# Nanobody design against a bacterial 3D domain protein

The target was a bacterial 3D (Asp-Asp-Asp) domain-containing protein.

Target sequence: MRHALLTLLLTLALPGLALASQPREMTVRASAYNSLPGQGMGNPSIGAWGDHLKPGMKAIAVSRDLLESGILNHRSVVRIEGLPGEYLVLDKMHRRWERKIDIYFGEDLEAAREWGNRRVVISWD

Starting nanobody, numbered sequentially along the chain: QLQLVESGGGLVQAGGSMRLSCAASRNISGFLMGWHRQAPGKQRELVAKILYEYANYADSVKGRFTISRDNTKNTVYLQMNSLKVEDTAVYYCAAYDFSEDKTYWGQGTQVTVSS

Predicted complex (target, then binder):
């Protein structure tokens, strides 16, 4: 314990491990959504912080509990079980949701429908 | 209706330790639980918050304070170590309800750190 003090001081002195003051994985419910194709209006989804969501972007909306707790923040980089690549937190979900993400699938309606709504492990640094 | 009752405050010498408790009147899972403090003449500030098993801290207390909860007692704790005179404040327990966008507050407990 007293010799762990050196380890704790090293941990506290590493800014990258400030992220390690919190666990880096959690299980969430993950749904999918699309921007409407064929509206022609160019009425792109605009995230809660003003980001423009365009087809092809790897983006998610997250429930308010994850934001207010500081678990995730605007532009947090998240990896999602079952999907390649890294996703940015660019939007907020309706207040009724807890411990949930909504994955942006752009105009790929088939991929969104196949994804459905499932529990997945997400990770972030 | 949610009632929060803080306890554990008092007088402590600088460098010392103290543990605050916040007992809730009902199940607090799903609430963002937190500790805030207010020093004389200053605004109330967040000290620490916890949701599920994930905690977050104000920079001024990182490494010295630990927030935790007891799943069986509807109780949240604040372990305060290496206390400084500037930690002197009234400490308030808070519970934030995301669905109602509403915060419940306790009555506060005084912490006084003497040099």
């Amino acid at each position: 314990m007293r010799h762990a003090l050196l380890t704790l001081l090293l941990t506290l002195a590493l800014p990258g491990l400030a992220l390690a003051s919190q666990p880096r994985e959690m299980t969430v419910r993950a749904s999918a959504y699309n921007s409407l194709p064929g509206q022609g209006m160019g009425n792109p989804s605009i995230g809660a912080w003003g980001d423009h969501l365009k087809p092809g972007m790897k983006a998610i909306a997250v429930s308010r509990d994850l934001l207010e707790s500081g678990i995730l923040n605007h532009r947090s980089v998240v990896r999602i079980e079952g999907l390649p690549g890294e996703y940015l937190v660019l939007d907020k979900m309706h207040r009724r949701w807890e411990r949930k993400i909504d994955i942006y699938f752009g105009e790929d309606l088939e991929a969104a429908r196949e994804w459905g709504n499932r529990r997945v492990v997400i990770s972030w640094d | 209706q949610l009632q929060l009752v803080e306890s554990g405050g008092g007088l402590v010498q600088a460098g010392g330790s103290m543990r605050l408790s916040c007992a809730a009147s009902r199940n607090i899972s799903g609430f963002l639980m937190g500790w805030h403090r207010q020093a004389p003449g200053k605004q109330r500030e967040l000290v620490a918050k916890i949701l599920y098993e994930y905690a977050n801290y104000a920079d001024s207390v990182k490494g010295r304070f630990t927030i935790s909860r007891d799943n069986t007692k509807n109780t949240v704790y604040l372990q305060m170590n290496s206390l400084k005179v500037e930690d002197t404040a009234v400490y308030y327990c808070a519970a934030y309800d995301f669905s109602e966008d509403k915060t419940y507050w306790g009555q506060g407990t005084q912490v006084t750190v003497s040099s």

Every structure and effect on binding described here came from computation, not experiment.

## The CDR2 aromatics and the flanking loops

The first variant combined G30Y in CDR1 with Y54N in CDR2. Gly30 had grazed the target's Glu98, while Tyr54 lay against target Met26, Ile71 and Trp124 and hydrogen-bonded to the backbone of Glu25. The pair was predicted to diminish binding sharply, so the starting design remained the current lead. No reliable pose emerged. Small, polar asparagine probably covered that hydrophobic patch poorly, although added bulk at position 30 could also have been responsible.

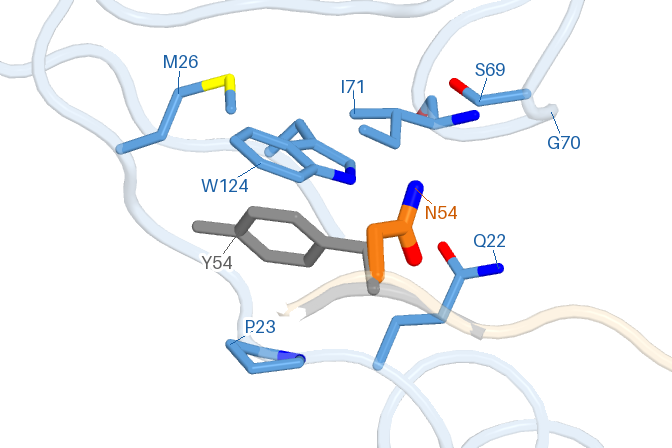
Y54N laid onto the earlier pose, with the old side chain gray, the new one orange, and target residues including Met26, Ile71 and Trp124 blue. Each close-up shows one of several predicted models, with close polar atoms joined by dashes; the text goes by what most predictions agree on, which may be fewer bonds.

Y52F removed the hydroxyl from Tyr52, which hydrogen-bonded to the target's Asp65 and rested against its Met26 and Arg99. This variant was far less likely to bind, by the model, and could not be placed with confidence. Since the ring was preserved, the bond from the hydroxyl to the carboxylate was probably an important anchor.

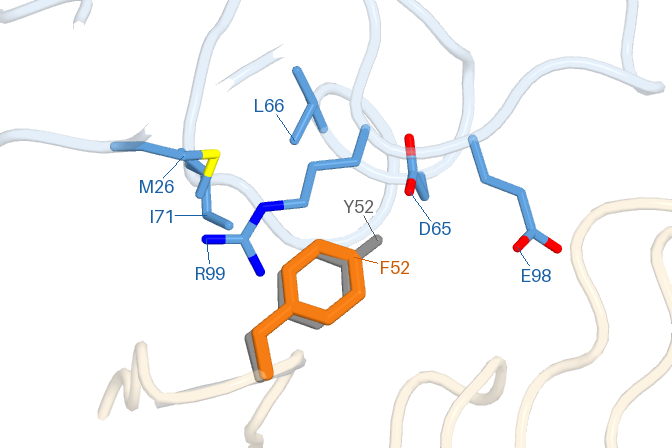
Y52F among target Met26, Asp65 and Arg99.

Next came A55S with D101W. Ala55 had no consistent partner, and Asp101 in CDR3 leaned on the target's Arg95. Together they were expected to hurt badly, and the binding mode became uncertain. Replacing an acid beside arginine with a bulky indole was a plausible cause, but neither mutation was tried alone.

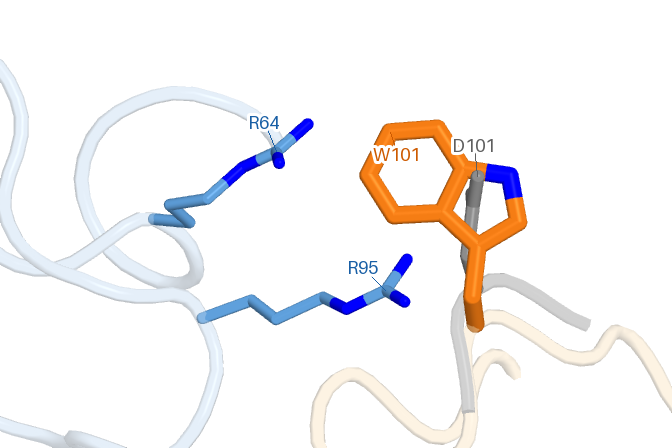
D101W beside target Arg64 and Arg95.

G30T, Y54F and T103D altered all three loops. Gly30 only brushed target Glu98, Tyr54 joined the hydrophobic patch to the target's Glu25 backbone, and Thr103 made no lasting contact. The combination was predicted to boost binding and became the current lead.

In a shifted pose, Thr30 hydrogen-bonded to target Glu98, and Asp103 skimmed target Arg2 and Leu5. Phe54 lacked the backbone bond but kept the patch and added target Arg24. The binder's Glu53 gained a salt bridge to target Arg99, while its Leu51 and Tyr52 settled against target Ile71 and Asp65, respectively. Binder Leu32 left target Glu68 and Ser69, and binder Lys49 lost its bond to the Glu68 backbone. The new contacts apparently outweighed these losses, though no single mutation could be credited.

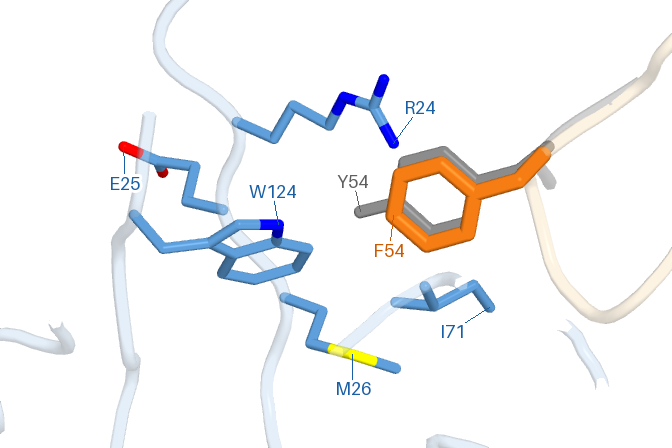
Y54F with target Arg24, Met26, Ile71 and Trp124, the old binder laid onto the new pose.

A55I enlarged Ala55, which still had no regular contact with the target. The model rated this variant more likely to bind, and it was carried forward as the current lead. The backbone of Ile55 hydrogen-bonded to target Gln22, and neighbouring Phe54 reached target Pro23, while binder Leu51 eased away from target Ile71. Because the new bond used the main chain, the branched side chain may have acted by shaping the loop.

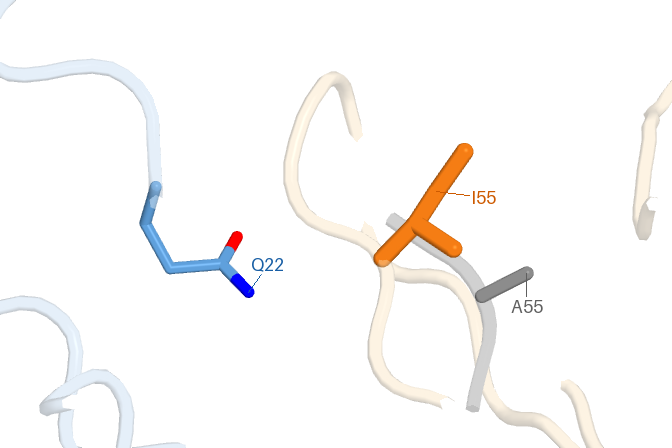
A55I next to target Gln22.

## CDR2 and CDR3 around the target's Asp65 helix and Arg95 loop

Y96W and F98Y changed two CDR3 rings. Tyr96 hydrogen-bonded to the target's Glu68, while Phe98 lay on target Asp65 and Glu68 and bonded through its own backbone to target Arg95. Predicted binding diminished steeply, leaving no dependable pose. Either enlarged side chain might have crowded the helix.

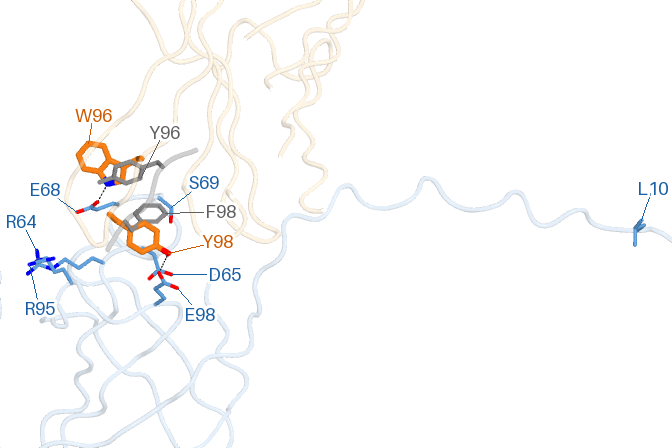
Y96W and F98Y near target Asp65, Glu68 and Arg95.

Y52M and Y96R replaced two tyrosines that bonded to target acids. Tyr52 engaged Asp65 and also touched the target's Leu66 and Arg99, and Tyr96 engaged Glu68. The exchange was expected to hurt greatly, and no convincing complex formed. Methionine's inability to replace the Tyr52 hydroxyl offered a likely explanation, with arginine's share unknown.

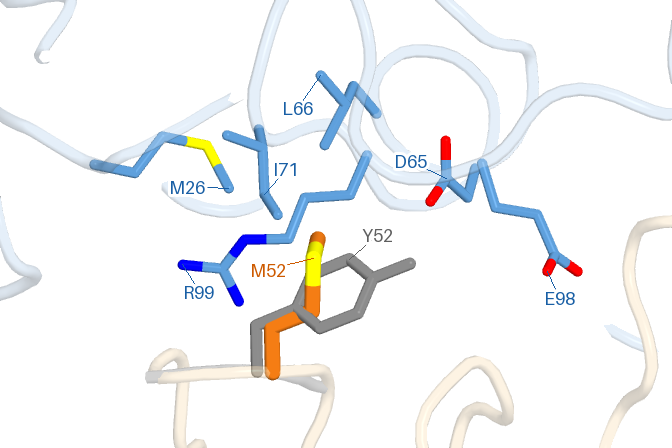
Y52M laid onto the earlier pose, with target Asp65, Leu66 and Arg99.

F54Y was paired with S99E. Phe54 sat among target Gln22, Pro23, Met26, Ile71 and Trp124, and Ser99 lightly touched target Arg95, Arg96 and Glu98. By the model, the result was much less likely to bind, and its pose was unresolved. The new glutamate may have been repelled by Glu98. Alternatively, tyrosine at 54, accommodated in the starting design, may have fitted the shifted pose poorly.

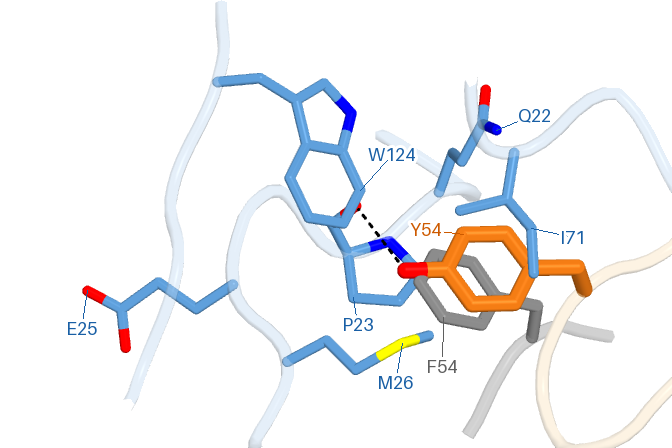
F54Y among target Pro23, Met26, Ile71 and Trp124.

T30G, D97S and S99A trimmed three side chains near the target's Glu98. Thr30 hydrogen-bonded to it, Asp97 held a like charge nearby, and Ser99 brushed that loop. Predicted binding was essentially unchanged, and the current lead stayed. Gly30 only grazed Glu98, Ser97 had no stable partner, and Ala99 just reached target Arg95. Relief of repulsion may have offset the lost bond, or neither mattered much.

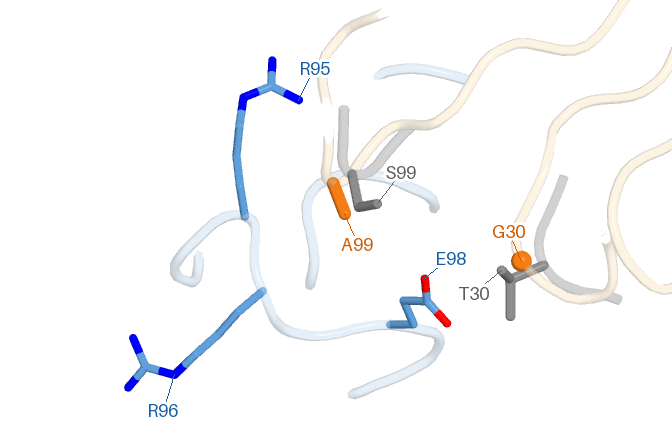
T30G and S99A by target Arg95, Arg96 and Glu98.

L51V shortened Leu51, which made only glancing contact with target Asp65, Ser69 and Ile71. The mutation was predicted to diminish binding severely, and the model found no trustworthy placement. Such light contacts did not explain the loss, though valine's branching near the backbone might have disturbed neighbouring Tyr52.

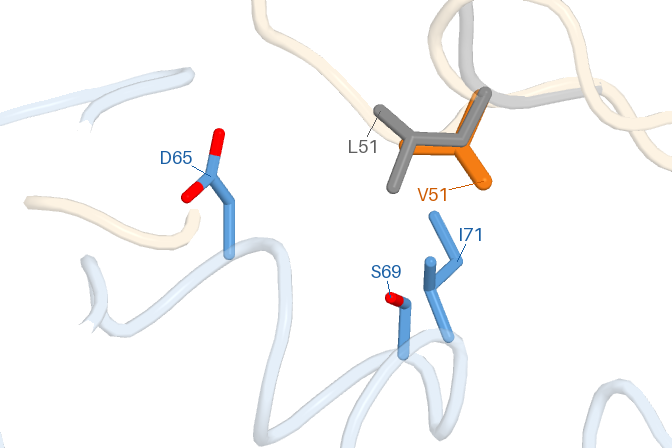
L51V laid onto the earlier pose, with target Asp65, Ser69 and Ile71.

Y52E, N56S and A58D all fell in CDR2. Tyr52 bonded to target Asp65, Asn56 skimmed target Leu17 and Gln22, and Ala58 had no persistent contact. This set was expected to hurt considerably and gave no credible pose. Glutamate at 52 would remove the ring and set an acid against Asp65, a probable cause even if the other mutations contributed.

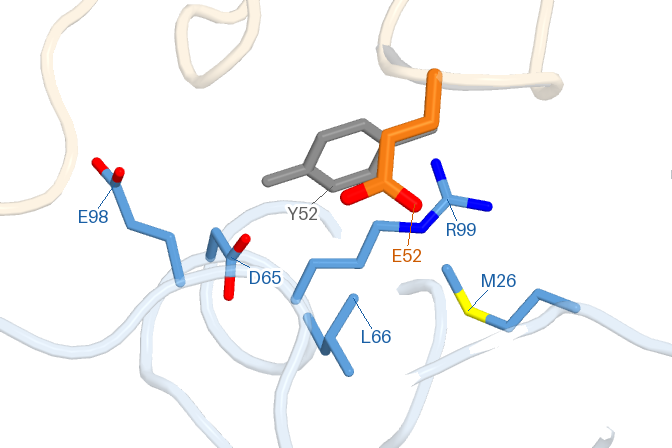
Y52E laid onto the earlier pose, with target Met26, Asp65 and Arg99.

## Binder position 96 and target Glu68

Y96F deleted the hydroxyl from Tyr96, the binder's hydrogen-bond partner for target Glu68. The variant was far less likely to bind, according to the model. The pose moved, leaving Phe96 in faint contact with target Leu9 and Glu68. Binder Phe98 lost its backbone bond to target Arg95, and binder Asp101 gained a salt bridge to target Arg64 but approached the like-charged Glu68. This wider rearrangement may have caused the loss.

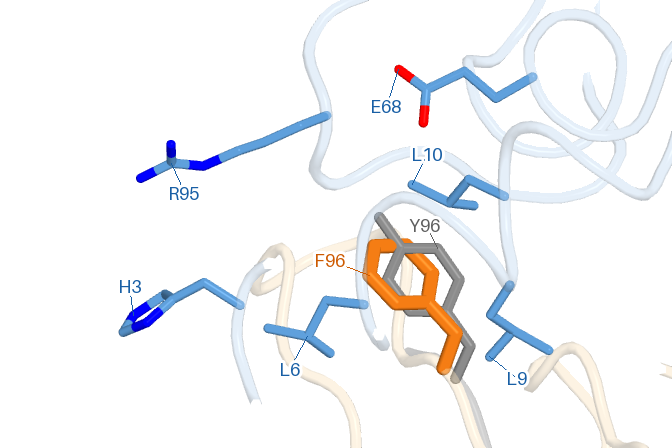
Y96F with target Leu9, Glu68 and Arg95.

Y96K replaced the same Glu68-bonded tyrosine with a flexible, positive side chain. It was expected neither to help nor to hurt appreciably and was not adopted. In an altered pose, Lys96 only grazed Glu68, binder Asp101 again neared that acid, and binder Leu51 rested on target Ile71. The hydrogen bond itself therefore seemed dispensable. Lysine's charge may have suited the acidic surroundings in a way that nonpolar phenylalanine could not.

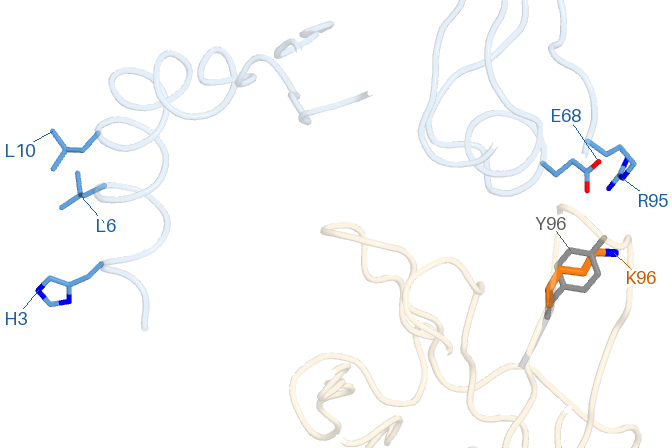
Y96K with target Leu10, Glu68 and Arg95.

## CDR2 and the target's Gln22 loop

Y52F with F54Y moved a hydroxyl between rings, from Tyr52, bonded to target Asp65, to Phe54 on the hydrophobic patch. The swap was predicted to diminish binding heavily, with no well-defined complex. As with Y52F alone, losing the Asp65 bond was the likely problem, and a hydroxyl at 54 did not compensate.

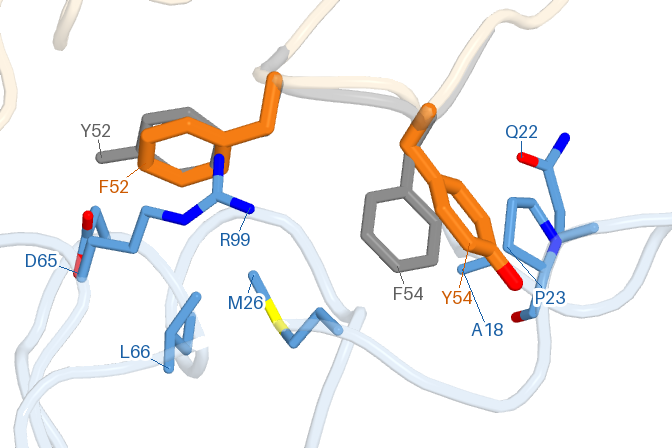
Y52F and F54Y laid onto the earlier pose, with target Gln22, Met26 and Asp65.

N56F and Y57W enlarged two peripheral residues. Asn56 lightly met target Leu17 and Gln22, and Tyr57 brushed target Leu14. The model found this variant about as likely to bind as the current lead, which was retained. Phe56 skimmed target Gln22, Ser69 and Ile71, while Trp57 found no regular partner. As the pose moved, binder Leu51 met target Asp65, binder Glu53 met target Pro23, and binder Tyr96 hydrogen-bonded to target Arg95. The new rings probably buried too little surface to add much.

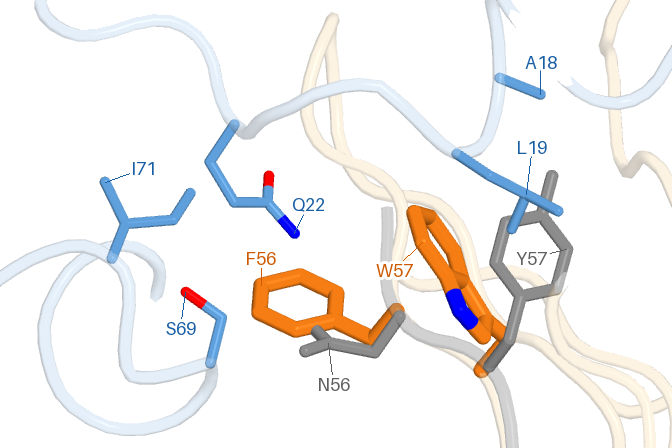
N56F and Y57W with target Gln22, Ser69 and Ile71, the old binder laid onto the new pose.

## CDR1 and CDR3 at target Arg95 and Glu98

T30H came with D101Q. Thr30 hydrogen-bonded to target Glu98, and Asp101 by now only brushed target His3 and Arg95. The pair was expected to help and became the current lead. With a shift in pose, His30 lay against Glu98 without the hydrogen bond, Gln101 both rested on and hydrogen-bonded to Arg95, and binder Tyr96 reached target Leu9. Neutral glutamine may have suited a surface of mixed charges, although its effect was not separated from histidine's.

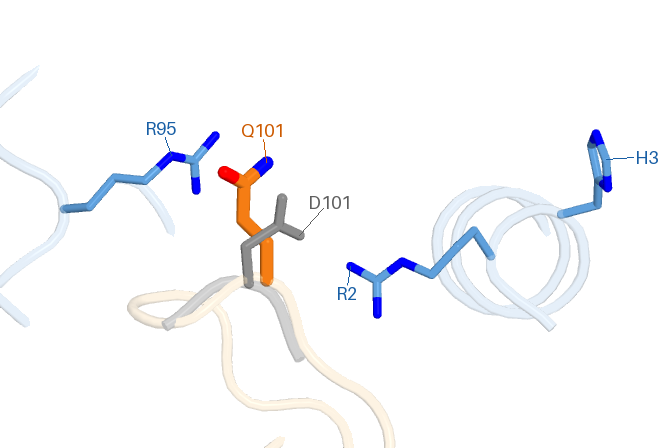
D101Q with target Arg2, His3 and Arg95.

## The whole interface

That variant was the best overall and, by the model, far more likely to bind than the starting design. It carried G30H, Y54F, A55I, D101Q and T103D, and its interface was confidently predicted.

Final sequence: QLQLVESGGGLVQAGGSMRLSCAASRNISHFLMGWHRQAPGKQRELVAKILYEFINYADSVKGRFTISRDNTKNTVYLQMNSLKVEDTAVYYCAAYDFSEQKDYWGQGTQVTVSS

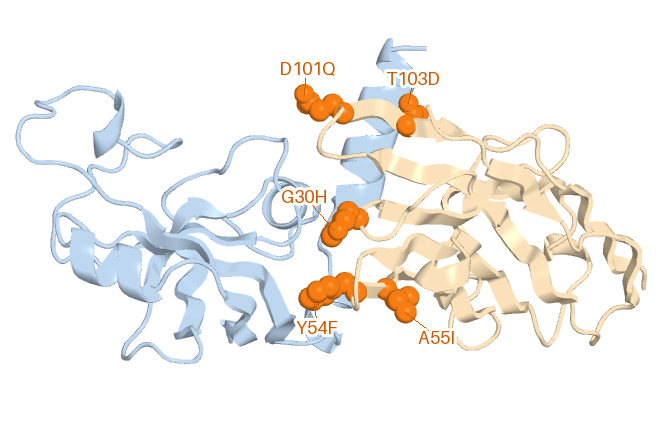
The final complex, with the target pale blue, the binder pale orange and side chains that differ from the start as orange spheres.

In CDR2, the predictions favored tyrosine at 52 to bond with target Asp65, an acid at 53 opposite target Arg99, and a hydrophobic ring at 54 against target Pro23, Met26, Ile71 and Trp124. Leucine at 51 and isoleucine at 55 probably supported that arrangement.

In CDR3, they favored Phe98 on the target's Asp65 helix, Gln101 at target Arg95, and tyrosine at 96, with lysine tolerated. The target's N-terminal helix offered further, mostly hydrophobic contact: its Leu5, Leu8, Leu9 and Leu12 were covered by binder Leu32, His36, Lys49, Tyr96 and Asp103. Binder position 30, facing target Glu98, accepted several side chains.

The clearest changes to avoid, by the model, were phenylalanine at binder positions 52 or 96 and valine at 51. Larger CDR3 rings, asparagine at 54 and glutamate at 99 were also disfavored, though tried only alongside other mutations, and extra bulk at 56 and 57 brought no predicted gain.